Changing a minibinder against a YbjN domain-containing protein

The target is a YbjN domain-containing protein from Thermithiobacillus.

Target sequence: MNLIDPVARFFESMGWEANKLEKVPVITSGLQLPNGEVDIYIHAHEDTGRLLVYVRPKGLEVPPDQMRHVAEYLTRANYGLPLGNFEMDMQDGEINFKNSLELVNCELSPEMVRPLVIVGVETVNHYLPGLRQVIEGEATPAQAIAAIEVGTAH

Starting binder: SRLSDRELVRLPRAIFKILFRGAETGRRERAEEIVSEVLEEARSGDRPIDEILADARAERAELKQ

Modelled complex:
């Protein structure tokens, strides 16, 4: 199953640069968002029909003594999200937003790719300011979430 | 899809970490080669996934600028 071409067509339709890697079924891109820069990595696992979309905020370094606080912040952010979730590697503090899809007896279209990417990009952008506050020890996870979600209460 | 796919689920994370390191260190082509080897070995089924991933971690650690 070819999963890479619909992904490439999605990026083309957006006018976004995308790097299709030559030896592996991965497309990479980068975006500057209002609240920070992100990398996008999309892995098309042909053998399983799985498409994995990672949106990775750049420039974050999670101190070991803040990892539990950041884990709580990300758990609070994840609660109620309609598509995807944040993940953190507790060994080194690396954070991604992951969305995924597994295809069974159907074709992938660019329209199916769109929400996997766009929701991830928008969610990372929305939660980045609070994430930085928690990393820097400037707010508790609950305070940072409350501040971010006040703007969406309307 | 097979139950061994649980082992293959660990591959996307390993692959991402290798590609990320390649980008950070300016070693993108080498990172791609490592990922290609990991995928090929996982596909063949000739080696335990833990050994494949351990070798990949060692190769990733050698990506430097």

All structures and binding outcomes here are computer predictions, not measurements.

The first candidate, R13H/E32W/R43N, lowers predicted affinity. In the parent, which is the best design so far, Glu32 lies against the target's Leu21 and hydrogen bonds to the backbone of its Glu22 and Lys23, while Arg43 pairs with its Asp47. Arg13 makes little contact. The candidate has no reliable placement, so lost polar contacts are only a possible cause.

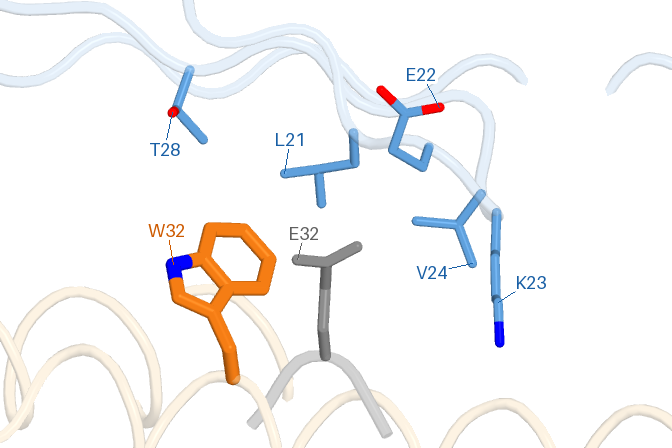
E32W near target Leu21, Glu22 and Lys23, with the old side chain gray, the new one orange and target residues blue. Throughout, dashed lines are the polar contacts of just the one model drawn; some don't hold up in repeat predictions, and the text doesn't count them.

With V9W/E33W, predicted affinity holds level. Binder position 9 has no lasting contact before or after, and position 33 still only grazes the target's Lys23. Both tryptophans appear to find little to bury themselves against.

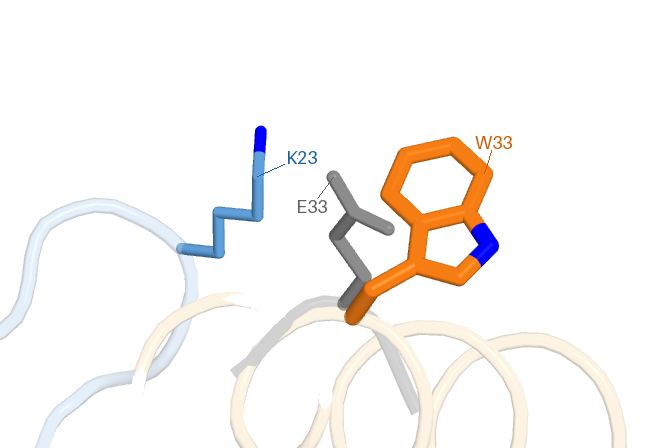
E33W beside target Lys23.

Predicted affinity falls with D5K/E33P. Asp5 and Glu33 only brush the target's Arg50 and Lys23, yet the model cannot place this candidate with confidence. Lysine may be repelled by Arg50, and proline, lacking a backbone NH, may disrupt the binder's second helix.

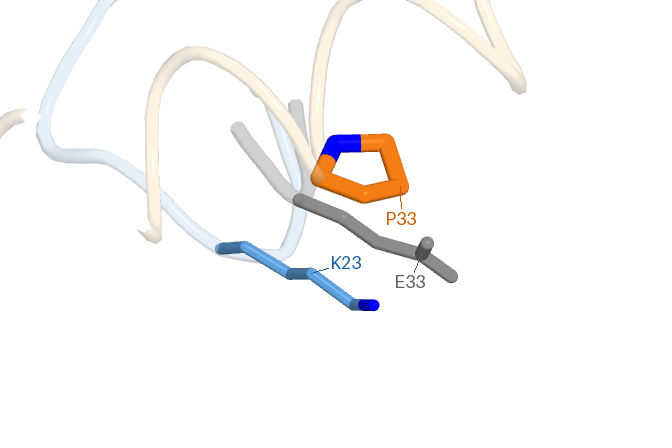
E33P beside target Lys23.

E33I alone leaves predicted affinity about the same. Isoleucine rests against the target's Lys23 more fully than glutamate does, but this added contact seems to be worth little.

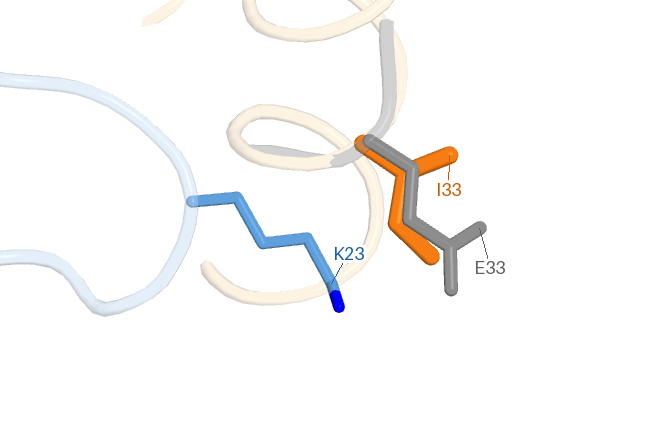
E33I beside target Lys23.

For E32A/R43Q, predicted affinity falls, and no dependable bound structure emerges. Alanine cannot make Glu32's hydrogen bonds to the target backbone, and glutamine cannot keep Arg43's salt bridge to target Asp47. Either loss could matter.

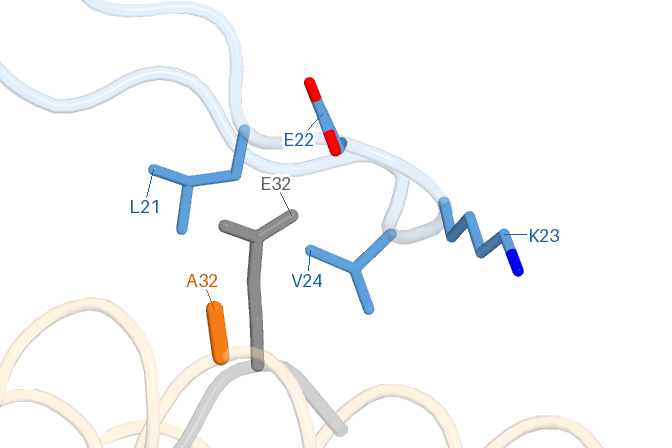
E32A near target Leu21, Glu22 and Lys23.

K17Y/R43Y also brings predicted affinity down, leaving the binder's placement uncertain. The parent's Lys17 meets an acidic cluster on the target, Asp89, Asp92 and Glu94. Neutral tyrosines cannot make those salt bridges or the one from binder position 43, though neither change is tested alone.

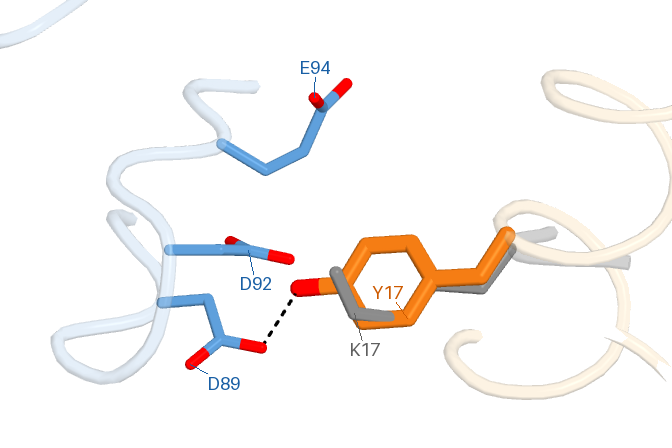
K17Y near target Asp89, Asp92 and Glu94.

Predicted affinity rises with E24D/L39Y, which becomes the parent. The shorter Asp24 keeps the salt bridge to the target's Arg56. On the second helix, Leu39 touches only target Val24, whereas the broad ring of Tyr39 also covers Pro25. The binder's Glu32 gains a hydrogen bond to target Asn19 and loses the one to Glu22. Fuller coverage of the target's loop is a plausible source of the gain, but the two changes share the credit.

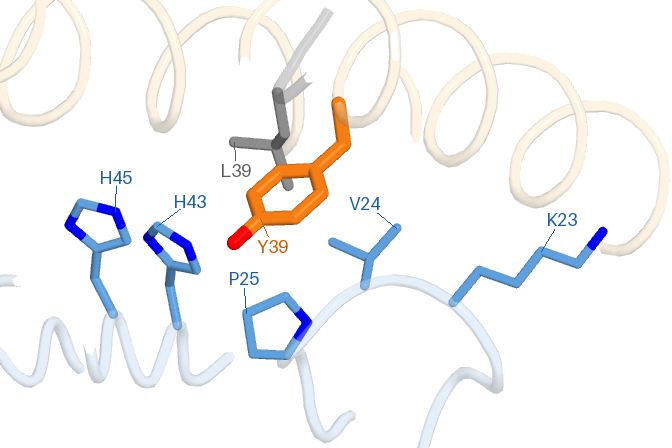
L39Y with target Val24, Pro25, His43 and His45.

F20A/A23S raises predicted affinity again and is carried forward. Phe20 lies against the target's Tyr41, Arg56 and Glu94. Ala20 keeps the Arg56 contact, and the binder backbone at positions 19 and 20 now hydrogen bonds to Tyr41. Where Ala23 makes scant contact, the hydroxyl of Ser23 bonds to target Asp39 and Lys58. Removing the ring may let the first helix settle close enough for these polar contacts.

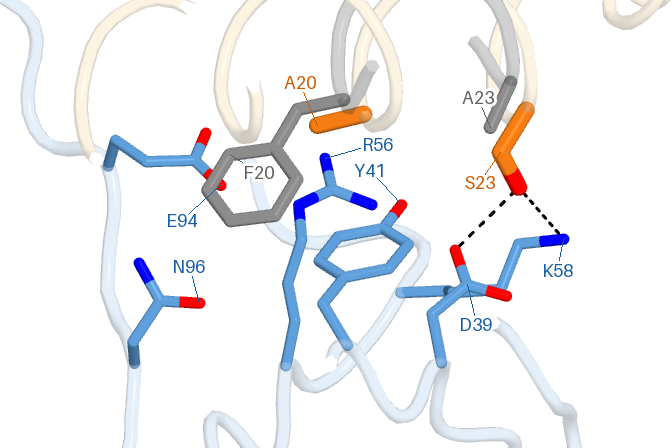
F20A and A23S with target Asp39, Tyr41, Arg56 and Lys58.

The candidate F16Y/K17A/A20W sends predicted affinity sharply down. The parent's Phe16 spans the target's Val26, Tyr41, Ile42, His43 and Tyr54, but Tyr16 retains only Tyr54. Ala17 gives up the salt bridges to target Asp89 and Asp92. Trp20 leans on Tyr41 and Arg56 without the backbone hydrogen bond, consistent with bulk here holding the helix away.

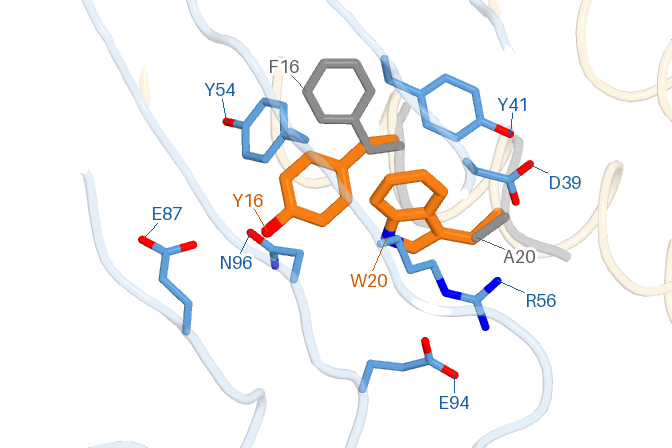
F16Y and A20W with target Tyr41, Tyr54 and Arg56.

With L19V/S23W, predicted affinity falls. Val19 still touches the target's Tyr41, but both backbone hydrogen bonds to that residue disappear. Trp23 exchanges serine's hydrogen bonds for packing against target Thr28, Asp39 and Arg56. This pair alone cannot show which change is costly.

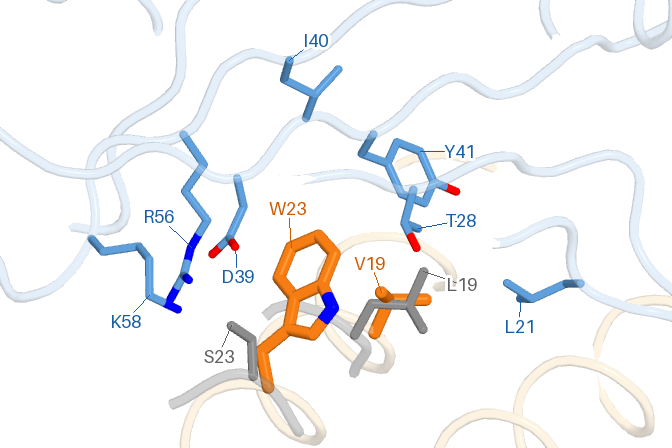
S23W and L19V with target Thr28, Asp39, Tyr41 and Arg56.

A large fall in predicted affinity follows A20Q/Y39Q. Like tryptophan, Gln20 contacts the target's Tyr41 and Arg56 but lacks the backbone hydrogen bond. Gln39 keeps target Val24 and loses Pro25, and the binder's Glu32 lets go of target Asn19. Features of both earlier gains are undone together.

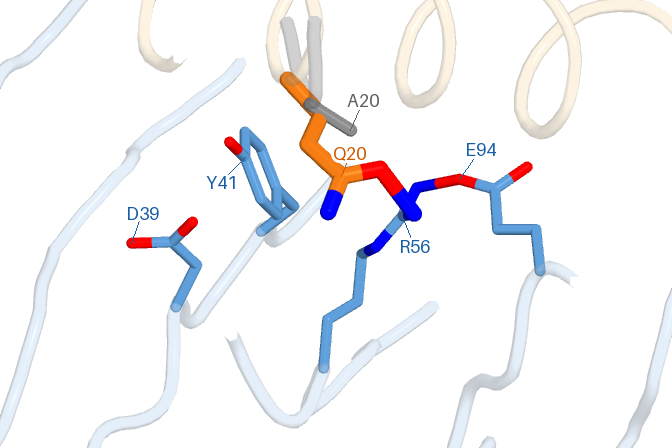
A20Q with target Tyr41 and Arg56.

K17L/D24E/V35Y cuts predicted affinity steeply, and the model finds no convincing way to seat it. Leu17 cannot pair with the target's acids, and Tyr35 puts a large ring where a compact valine meets target Val24. Glu24 is a less likely cause, since it pairs with target Arg56 in the starting design.

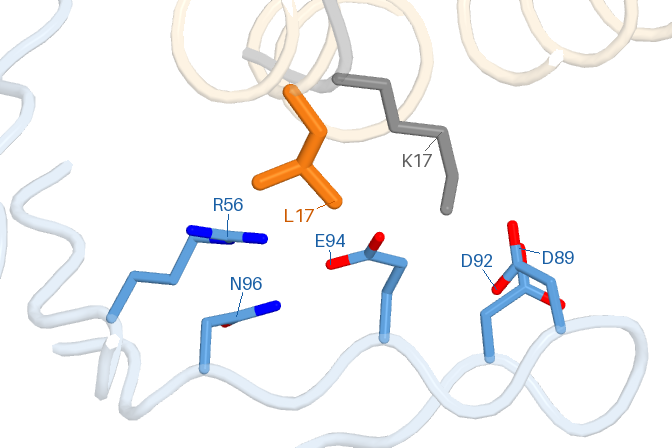
K17L near target Asp89, Asp92 and Glu94.

On its own, L19V makes predicted affinity fall a long way. Valine still meets the target's Tyr41, but the backbone bonds from binder positions 19 and 20 are again missing. Shorter and branched near the backbone, it may seat the helix less well than leucine. This change could account for the L19V/S23W result, so Trp23 need not be harmful.

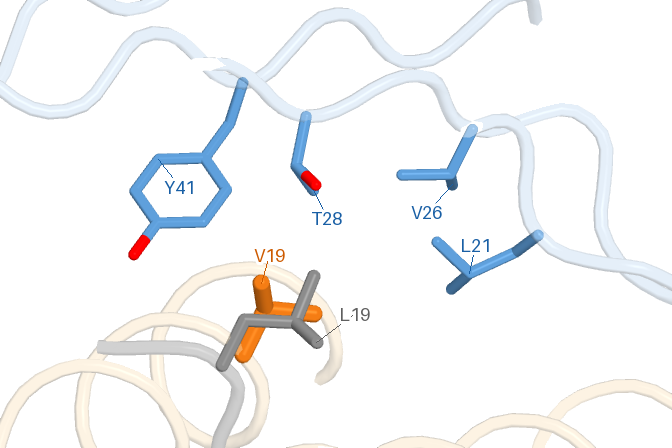
L19V with target Leu21, Val26 and Tyr41.

Predicted affinity drops heavily with V35E, and no trustworthy complex is found. Val35 makes a nonpolar contact with the target's Val24. Glutamate would bring a charge against that hydrocarbon surface, which probably costs it favorable contact with water.

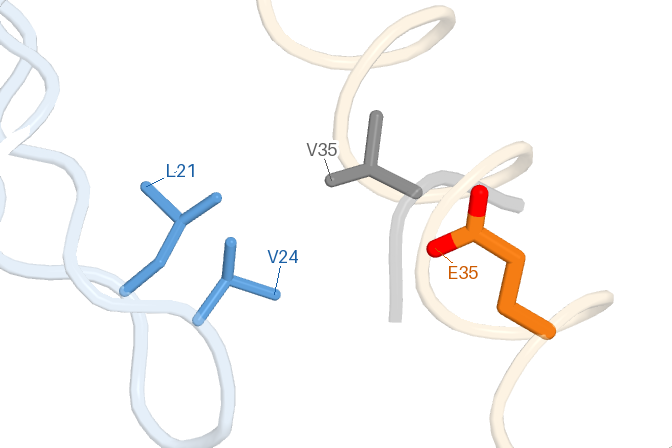
V35E near target Leu21 and Val24, with the candidate laid onto the parent's pose.

P12V lifts predicted affinity and gives the next parent. Pro12 touches the target's His43 and Leu52, while Val12 keeps only His43. The binder's Asp5 gains a salt bridge to target Arg50, although Leu19 loses its backbone bond and Asp24 comes near the like-charged target Asp39. These mixed contacts do not clearly explain the gain. Restoring a backbone NH may help the first helix.

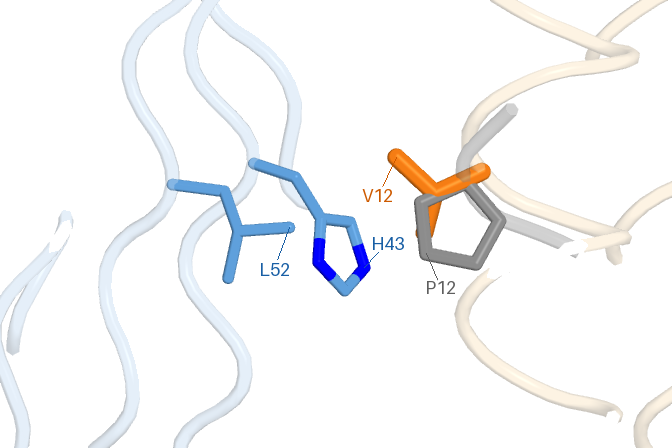
P12V with target His43 and Leu52.

For D5N/V9D, predicted affinity falls markedly. Asn5 trades the salt bridge with the target's Arg50 for contact with His45 and a hydrogen bond to Asp47. Asp9, at a previously idle position, hydrogen bonds to target His43 and Tyr54. The binder shifts, however, and its Leu8 and Val12 lose target His45 and His43. The new bonds seem not to repay the displaced packing.

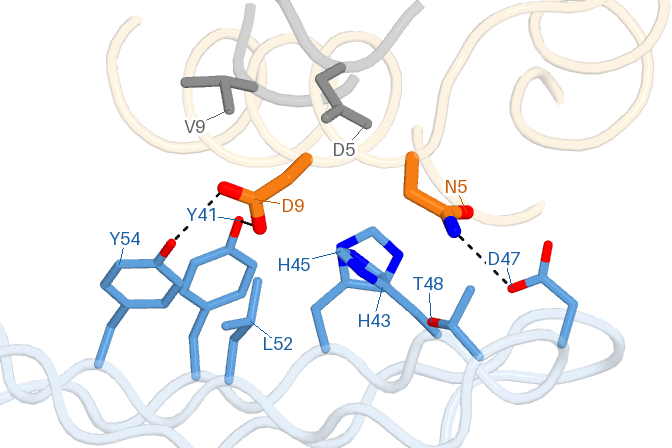
V9D and D5N with target His43, His45, Asp47 and Tyr54, with the parent laid onto the new pose.

L8E/K17S makes little difference to predicted affinity. Glu8 rests on the target's His45 as leucine does. Ser17 abandons the salt bridges to target Asp89, Asp92 and Glu94, while the binder's Arg43 regains its bridge to target Asp47. Lys17 thus appears dispensable, at least in this combination, and earlier declines cannot simply be assigned to its loss.

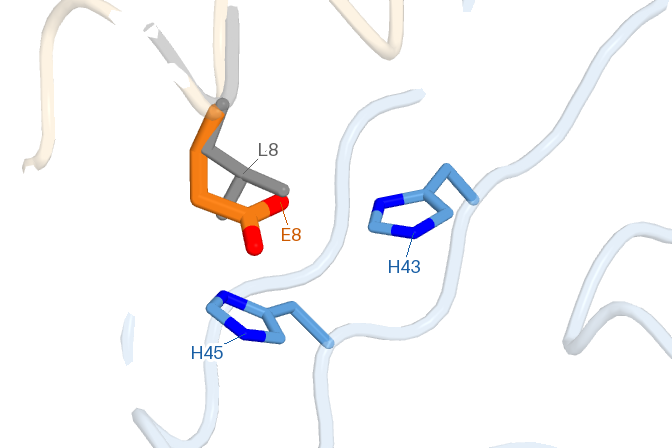
L8E with target His43 and His45.

With L8V/R13Q/F16I, predicted affinity rises, and the candidate replaces the parent. Val8 keeps the contact with the target's His45. Gln13 gives up a salt bridge that Arg13 has by now formed with target Glu87. Ile16 covers less than phenylalanine but retains target Tyr41 and Tyr54, and the binder's Val12 and Leu19 now reach target Leu52 and Leu21. Smaller side chains may let the helix fit better as a whole, though no single change can be credited.

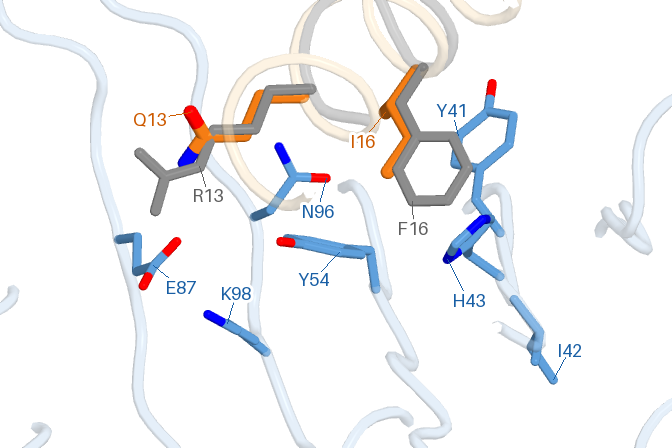
F16I and R13Q with target Tyr41, His43, Tyr54 and Glu87.

This candidate is the best overall, with a confidently modelled interface and a predicted affinity far above the start. It carries L8V/P12V/R13Q/F16I/F20A/A23S/E24D/L39Y.

Final binder: SRLSDREVVRLVQAIIKILARGSDTGRRERAEEIVSEVYEEARSGDRPIDEILADARAERAELKQ

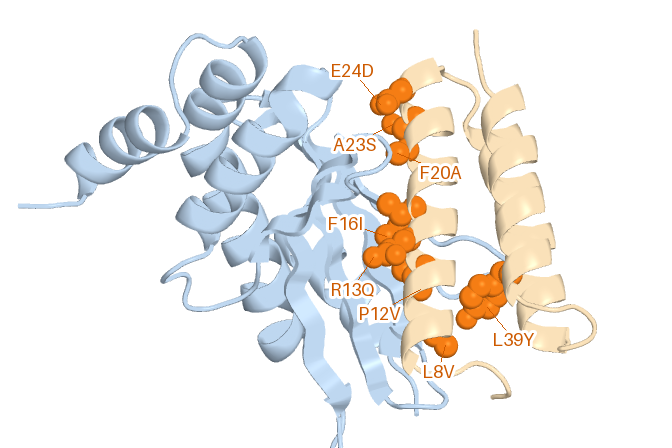
The final complex, with the target pale blue, the binder pale orange and side chains that differ from the start as orange spheres.

The predictions favor a first helix that lays moderately sized nonpolar side chains across the target's strands: Val8 on His45, Val12 on His43, Leu52 and Tyr54, Ile16 on Tyr41 and Tyr54, and Leu19 on Tyr41 and the loop residue Leu21. Further along, they favor a small residue at binder position 20, whose backbone bonds to target Tyr41, a serine at 23 for target Asp39 and Lys58, and an acid at 24 for target Arg56. The binder's Asp5 pairs with target Arg50, and its Lys17 and Arg60 with the acidic cluster, although Lys17 appears replaceable.

On the second helix, the favored residues are Glu32 for target Asn19 and Leu21, a compact nonpolar Val35 for target Val24, and Tyr39 to cover target Val24 and Pro25 and hydrogen bond to His43. The clearest things to avoid are valine at binder position 19 and glutamate at 35, each predicted to be very costly alone. Larger residues at 20, aspartate at 9 and proline at 33 are disfavored only in combination with other changes, while extra hydrophobic bulk at 9 or 33 brings no predicted benefit.